# A nanobody against UPF0102 protein UT64_C0004G0026

The target is the bacterial UPF0102 protein UT64_C0004G0026, or possibly one domain of it.

Target sequence: MSITTQVLLGLFYFNAMNHNQEIGSYGEKIAKNFLIKRGYEIVSKNIKTSFKEIDLVVKKDDILVFVEVKTRTSAFLGFADEMMSVKKIDNLKTAASLYLNRVQNLNYKNIRFDFIAVDIDKVIKTAKIKHFKDII

Starting nanobody, numbered sequentially along the chain: EVQLVESGGGLVQAGGSLRLSCVASGIFPNLDFMAWYRQPPGNERDWVATIFDDDTAYADSVKGRFTVSRDNAKNTLYLQMNSLEPEDTATYYCWDPLDGIWGQGTLVTVSS

Here is the predicted structure of the unmutated complex.
């Protein structure tokens, strides 16, 4: 089951990026702020496991949510569908398991895995955000 | 739903200072990603400044003179404007990109 939420953001301005890592960091900050405005509590971000980095760990209504954020800067094609592959989903599940074994005092009733796509158009200085809930 | 209300505009002489405020209200207000724009008379709306978490950015025409800041406890975004010039005359708007919401604007007039 999936719920797709599409939010068209207005124009915003930023300096030119000098490598892809910086653009990904902007996308993750956008996703974080997007989730806060929708009532999510930020639990952790950029969590390194021995296997894979988890972009965001958030919580809402006793649901602990592991979030993968993908950022793209293609003005020509708009938002391309970079859906998570089966392998990427399995990697996120593994990273979440390692994280949960490491932390002891989290209070939650359920776990969920979400994907957020951020499509940044640097020419018109806009972003589109798509939030794919419960991708597993 | 979020609402934005600007205040603090007025008439000021060149070289003077003003501080604009933008009060956000509604469910889950978050001022960590906000912007100021301005619309000079008869012209298009121009970007002025952005605050994005701990980062700030400014249009070249206002760098060193304007400072954007926020007080999340008061749900208020600020624009401190120093060394004002007649070219700064405009209606100033705060902008919430993630909710797609503009304020109604506050007029700043800088006389020579």
């Amino acid at each position: 089951m999936s719920i797709t939420t599409q939010v068209l953001l207005g124009l915003f301005y930023f300096n030119a990026m000098n490598h892809n890592q910086e653009i990904g960091s902007y996308g993750e900050k956008i996703a974080k702020n997007f989730l806060i405005k929708r009532g999510y509590e930020i639990v952790s971000k950029n969590i390194k496991t021995s296997f894979k980095e988890i972009d965001l760990v958030v919580k809402k209504d006793d649901i602990l949510v592991f979030v993968e954020v993908k950022t793209r800067t293609s003005a020509f094609l708009g938002f391309a569908d970079e859906m998570m592959s089966v392998k990427k989903i399995d990697n996120l599940k593994t990273a979440a398991s390692l994280y949960l074994n490491r932390v002891q005092n989290l209070n939650y009733k359920n776990i969920r895995f979400d994907f957020i796509a951020v499509d940044i158009d640097k020419v018109i200085k806009t972003a589109k955000i798509k939030h794919f809930k419960d991708i597993i | 739903e979020v609402q934005l209300v600007e205040s603090g505009g007025g008439l000021v002489q060149a070289g003077g200072s003003l501080r604009l405020s933008c009060v956000a209200s509604g469910i889950f207000p978050n001022l960590d990603f906000m912007a100021w724009y301005r619309q000079p008379p008869g012209n298009e709306r121009d970007w002025v400044a952005t605050i994005f978490d701990d980062d700030t950015a400014y249009a070249d025409s206002v760098k060193g003179r304007f400072t954007v800041s926020r007080d999340n406890a008061k749900n208020t975004l600020y624009l401190q404007m120093n060394s004002l010039e007649p070219e700064d005359t405009a209606t100033y708007y705060c902008w919430d990109p993630l909710d797609g919401i503009w304020g109604q604007g506050t007029l700043v007039t800088v006389s020579s």

Every structure and binding outcome described here is a computed prediction, not a measurement.

## CDR3 and CDR1 around target K37

The starting nanobody is the first baseline. Its CDR3 residue D99 lies against target K37 and forms a salt bridge with it. What does the change D99S do?

The predicted effect is strongly negative, and the variant has no reliable bound pose. Serine is shorter and uncharged, so losing the pairing with the lysine is the likely cause.

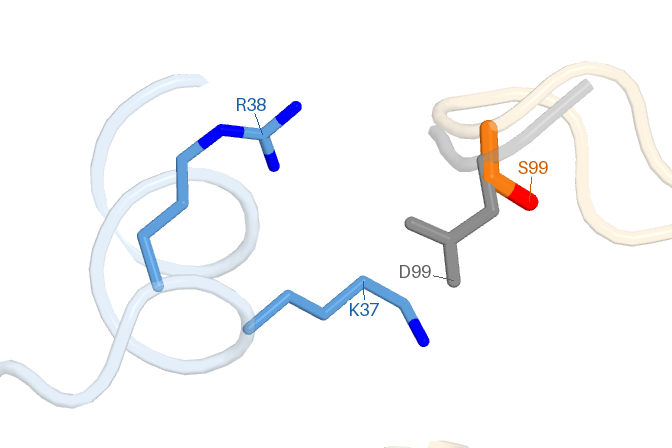
D99S near target K37 and R38, overlaid on the earlier pose, with the old side chain gray, the new one orange and target residues blue. Dashes in these pictures mark polar contacts in a single prediction; a bond that most other predictions lack is treated as absent in the text.

Next door, binder L98 rests on N33 and K37 of the target helix. How does L98R fare?

It is expected to reduce affinity sharply, and no dependable complex emerges. Arginine probably fits poorly because it replaces a nonpolar contact with a positive charge beside the positive K37.

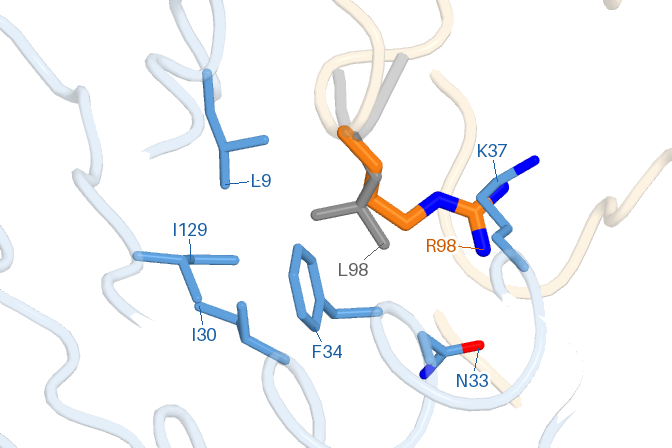
L98R overlaid on the earlier pose, among target L9, I30, N33, F34, K37 and I129.

In CDR1, binder F28 covers target K37, R38 and G39. What happens when F28Y is combined with D99Q, at the salt bridge to K37?

This variant comes out behind in the prediction, with its placement uncertain. Glutamine removes the charge, as serine did, which could explain the loss, but the effect of the tyrosine cannot be separated out.

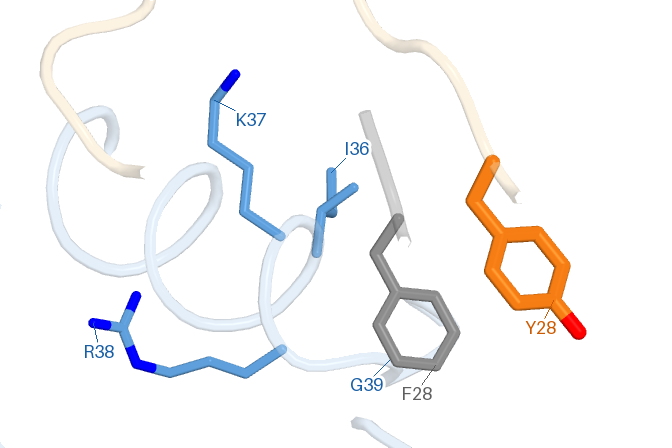
F28Y beside target I36, K37, R38 and G39.

Binder N30, also in CDR1, hydrogen-bonds to target N33, touches I36 and K37, and makes a backbone hydrogen bond with K37. What follows from N30M?

The modelled interaction gets weaker, and the binding mode is unresolved. A longer, nonpolar side chain may be awkward to accommodate so close to the helix.

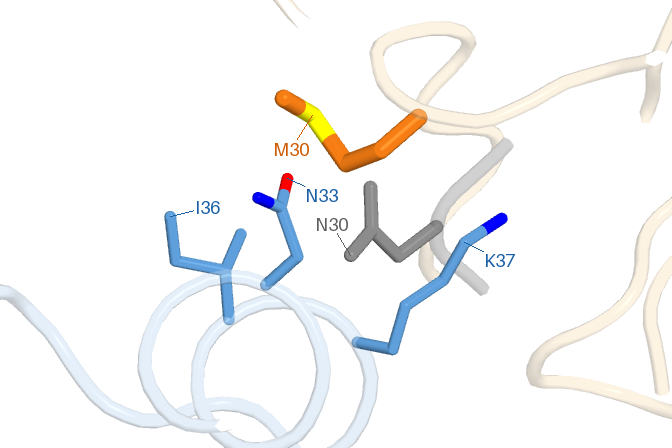
N30M next to target N33, I36 and K37.

## Contacts with the target's loop and helix

Binder F33 in CDR1 sits against target loop residue F12, while P97 in CDR3 only grazes target L9 and G10. How do F33H and P97A perform together?

The pair is predicted to weaken binding greatly and yields no trustworthy pose. Histidine makes a hydrophobic contact more polar, and alanine may loosen CDR3. This variant alone cannot tell those effects apart.

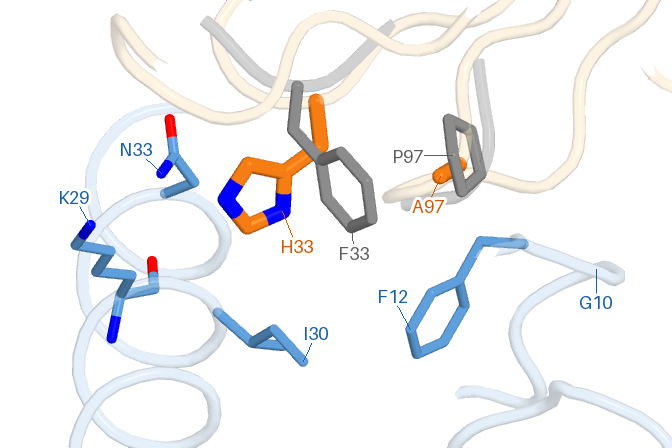
F33H and P97A overlaid on the earlier pose, with target G10, F12, K29, I30 and N33.

Binder D32 in CDR1 is only lightly in contact with target N33, whereas binder L98 leans on N33 and K37. What is the result of D32Y with L98V?

The variant falls far behind in the prediction and cannot be placed with confidence. Tyrosine adds bulk and removes a negative charge near a lysine-rich helix, while valine has less reach than leucine. Either could be responsible.

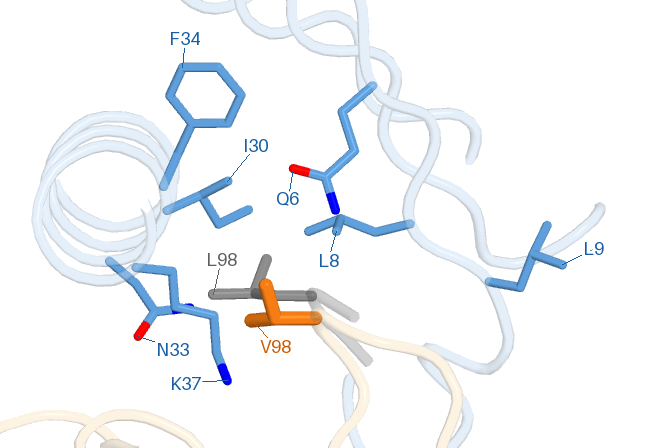
L98V with target Q6, L8, L9, I30, N33, F34 and K37.

What about F28V and D99N, which alter the binder's ring over target K37, R38 and G39 along with its salt bridge to K37?

The predicted effect is heavily negative, again without a credible pose. Asparagine keeps roughly the shape of aspartate but not its charge. That fits the other losses at position 99, although the smaller valine may also contribute.

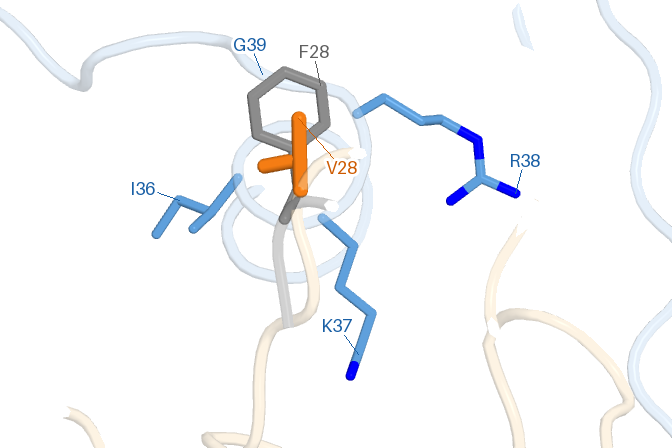
F28V near target I36, K37, R38 and G39.

What does F33H do by itself, at the binder's contact with target F12?

It is expected to reduce affinity severely, and no convincing complex forms. The histidine is therefore enough to cause a large loss without P97A, probably because its polar ring is a poor partner for a hydrophobic surface.

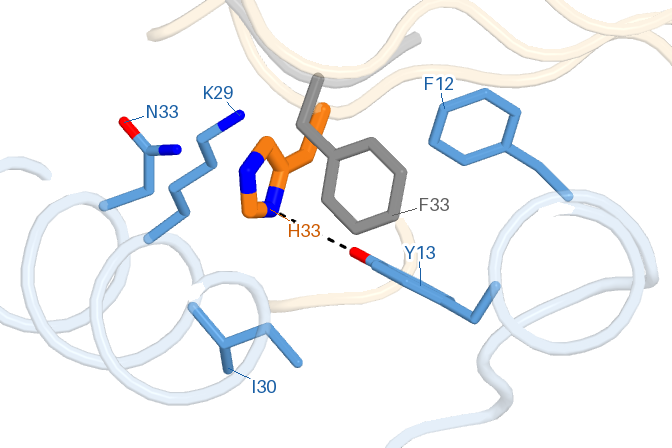
F33H with target F12, Y13, K29, I30 and N33.

## CDR1 and CDR2 along the helix

Binder N30 bonds to target N33 and K37 and touches I36, while T50 in CDR2 has no consistent target contact. How does the combination of N30S and T50M compare with the baseline?

It is predicted to strengthen binding, and both changes are carried into a new baseline. S30 keeps the backbone hydrogen bond and packing with K37 but gives up N33 and I36. M50 reaches target M17, and binder L98 now also touches target F34. The added hydrophobic contact or the compact serine could explain the gain, but neither change is tested alone.

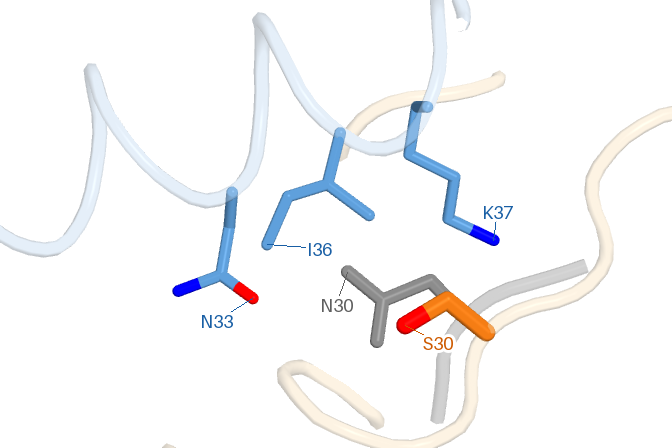
N30S beside target N33, I36 and K37.

Binder F28 still lies across target K37, R38 and G39, and L31 has no lasting contact with the target. Where do F28N and L31I lead?

Predicted binding is essentially unchanged, so the baseline stays. N28 touches K37 and hydrogen-bonds to its backbone, while I31 remains out of contact. A polar bond may make up for the lost packing, and the aromatic ring appears dispensable.

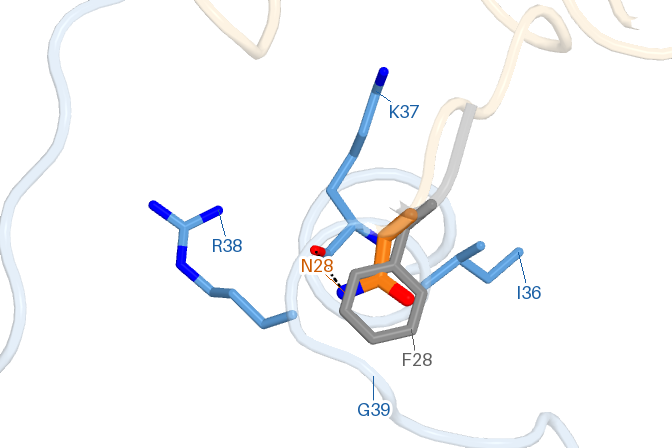
F28N with target I36, K37, R38 and G39.

In CDR2, binder F52 presses against Y26, K29 and I30 of the target helix. What is the effect of F52L?

The modelled interaction gets much stronger, and this variant becomes the baseline. L52 keeps Y26 and K29, while target I30 is now contacted by binder F33 instead. Binder F28 comes away from target K37, R38 and G39. The smaller leucine plausibly lets the helix settle more comfortably against F33, and the lost F28 contacts seem to matter little.

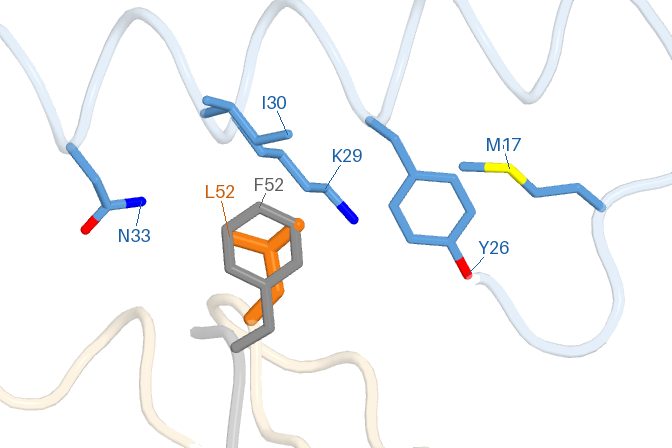
F52L among target M17, Y26, K29, I30 and N33.

## CDR3 and CDR1 around target N33

In this baseline, binder L98 nestles among target L9, N33, F34 and K37. How does L98F compare?

The change is expected to reduce affinity. F98 keeps N33, F34 and K37, trades L9 for L8 and I30, and gains a backbone hydrogen bond with target Q6. However, binder D99 no longer packs against K37. The ring may be too large to fit without disturbing its neighbor, so touching more of the target brings no predicted benefit.

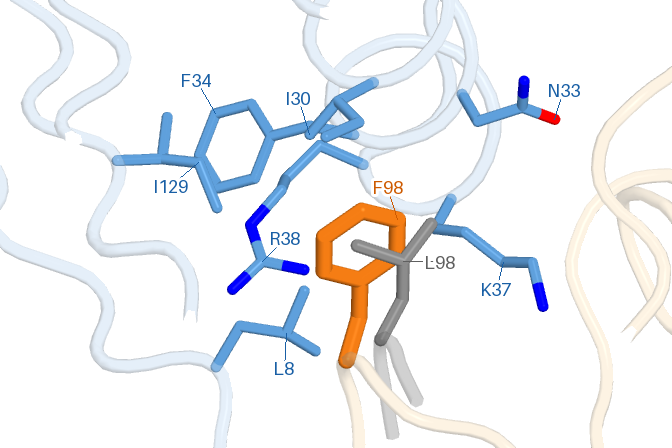
L98F with target L8, I30, N33, F34, K37, R38 and I129.

Binder D32 merely brushes target N33. What happens with D32I?

The modelled interaction becomes much weaker. I32 lies against target K32 and N33, and the pose shifts. Binder F28 regains target K37 and G39, and binder S30 bonds to N33. Meanwhile, binder F33 and D53 lose their packing and hydrogen bond, respectively, with N33, and framework Y37 loses its hydrogen bond to the backbone of target L11. The branched, nonpolar side chain seems to displace more valuable contacts than it creates, and losing a charge near K32 may add to the cost.

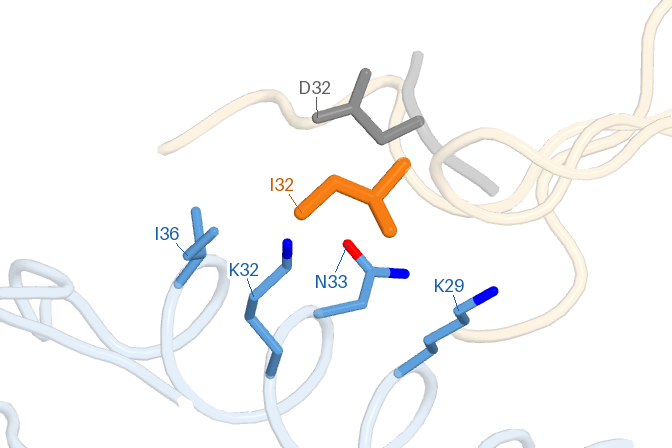
D32I facing target K29, K32, N33 and I36.

Neither L31 in CDR1 nor G100 in CDR3 touches the target consistently. What do L31I and G100I do together?

The prediction puts this variant about level with the baseline, which is kept. I31 still makes no steady contact, and I100 just reaches target V7. The pose moves, bringing binder F28 onto target K37 and G39 and binder L98 onto target L8. These peripheral contacts apparently offer no net gain.

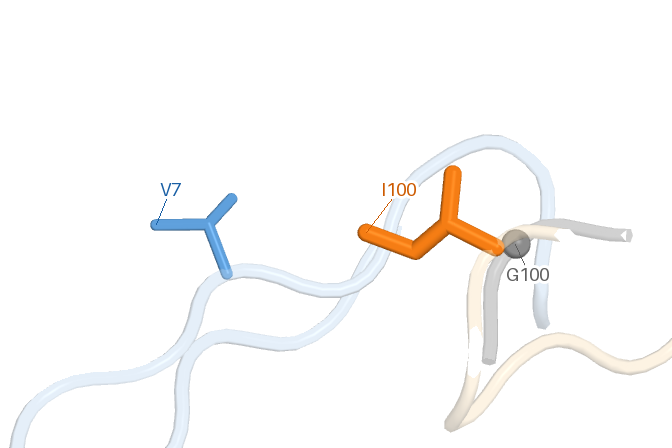
G100I near target V7.

Binder F33 now contacts target L9, F12, I30 and N33. What does F33L do?

The predicted effect is neutral, and the baseline keeps F33. Leucine holds on to F12 and N33 but loses L9 and I30. Set beside the F33H result on the earlier baseline, this suggests that nonpolar character matters more here than a ring.

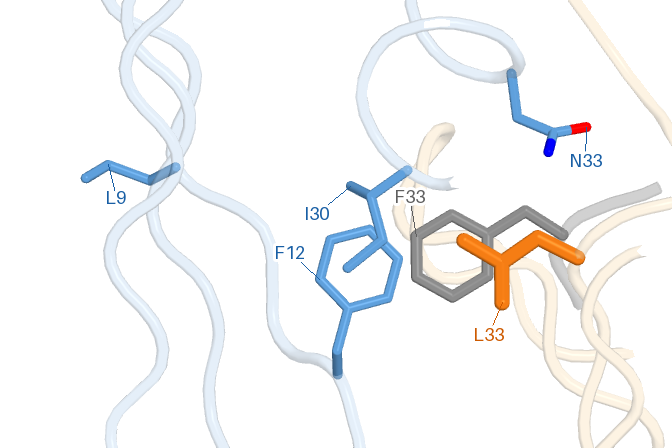
F33L with target L9, F12, I30 and N33.

## CDR2 at target K29 and K32

Binder D53 rests on target K29, forms a salt bridge with K32 and hydrogen-bonds to N33. How does D53G fare?

It is predicted to weaken binding substantially. G53 makes no stable contact, although binder F28 returns to target K37 and G39 and binder D32 settles against target N33. These contacts apparently cannot replace the aspartate's charge pairing and hydrogen bond, and glycine may also make the loop more flexible.

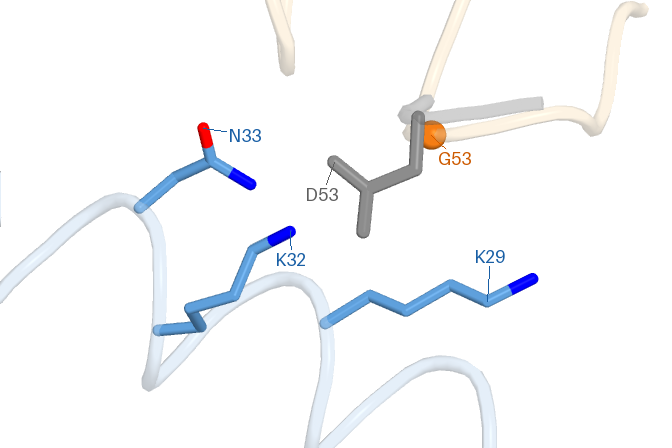
D53G opposite target K29, K32 and N33.

Binder L52 touches target Y26 and K29, next to the contacts of D53 with K29, K32 and N33. What if L52D and D53T move the negative charge along by one position?

The variant comes out far behind in the prediction, with no well-defined pose. It puts a charge at a hydrophobic contact and removes the partner of K32, and either could be costly. An acidic residue probably has to be in the proper place, not just nearby.

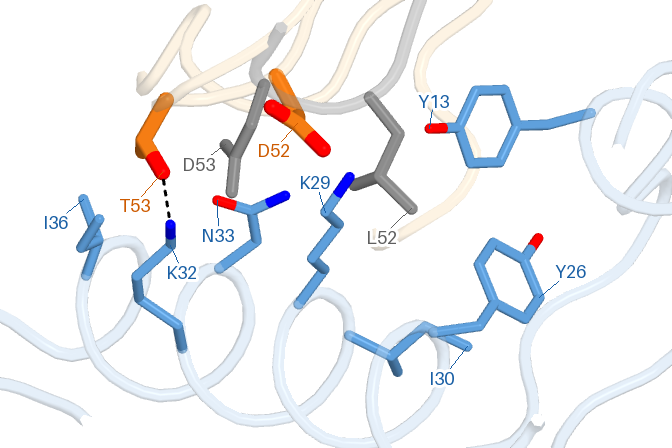
L52D and D53T with target Y13, Y26, K29, I30, K32, N33 and I36.

Binder S30 makes a backbone hydrogen bond with target K37, and binder L52 lies on target Y26 and K29. What comes of S30Y with L52I?

The predicted effect is negative. Y30 keeps the backbone bond and packs against I36 and K37, while I52 adds target I30 to its contacts. The pose shifts, however, and the framework loses both the Y37 bond to target L11 and the W47 contact with target Y13. Bulk at position 30 or the different branching at 52 may tilt the binder away from the target's loop, but their shares are unknown.

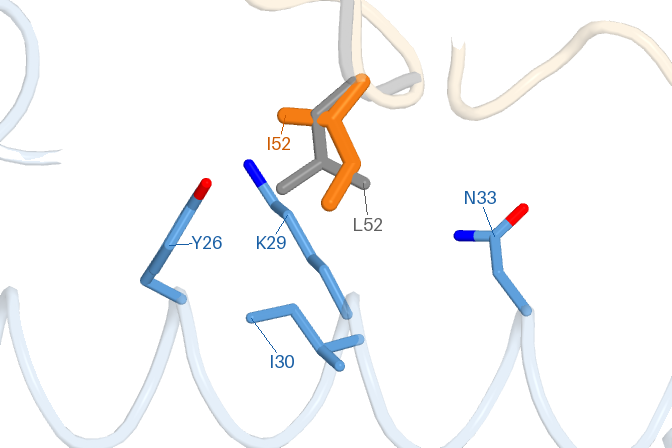
L52I with the old binder overlaid on the new pose, beside target Y26, K29, I30 and N33.

## The interface as a whole

The best design carries N30S, T50M and F52L. It comes out far ahead of the starting nanobody in the prediction, with moderate confidence in its modelled interface.

Final sequence: EVQLVESGGGLVQAGGSLRLSCVASGIFPSLDFMAWYRQPPGNERDWVAMILDDDTAYADSVKGRFTVSRDNAKNTLYLQMNSLEPEDTATYYCWDPLDGIWGQGTLVTVSS

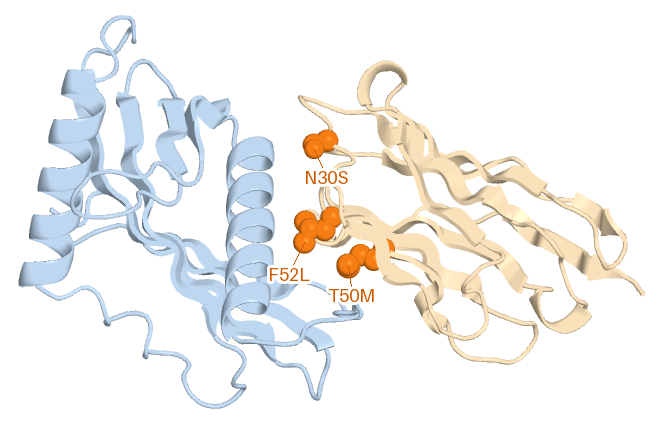
The final complex, with the target pale blue, the binder pale orange and the side chains that differ from the start as orange spheres.

The predictions favor acidic side chains facing the lysines of the target helix. Binder D53 pairs with K32 and also bonds to N33, D55 pairs with K29, and D96 and D99 pair with K37. Single changes support keeping D53 and D99, as well as D32 despite its slight contact. D55 and D96 are untested.

The hydrophobic contacts favor a good fit over sheer size. The binder does best with leucine at 52 against target Y26 and K29, and leucine at 98 against L9, N33, F34 and K37. Phenylalanine or leucine serves at 33 against target F12. Binder Y37, W47 and W95, none of them varied, hold target L11, Y13 and G10, respectively. Position 30 seems to suit a small residue that keeps the backbone bond to K37. M50 arrives together with S30, but its contact with target M17 does not persist in the final model. Binder positions 28, 31 and 100 appear more tolerant.

The predictions argue against neutralizing the aspartates at binder positions 53 and 99, placing isoleucine at 32 or histidine at 33, or putting a positive charge or a large ring at 98. They also disfavor added bulk that gains contacts on the helix while pulling the framework off the target's loop.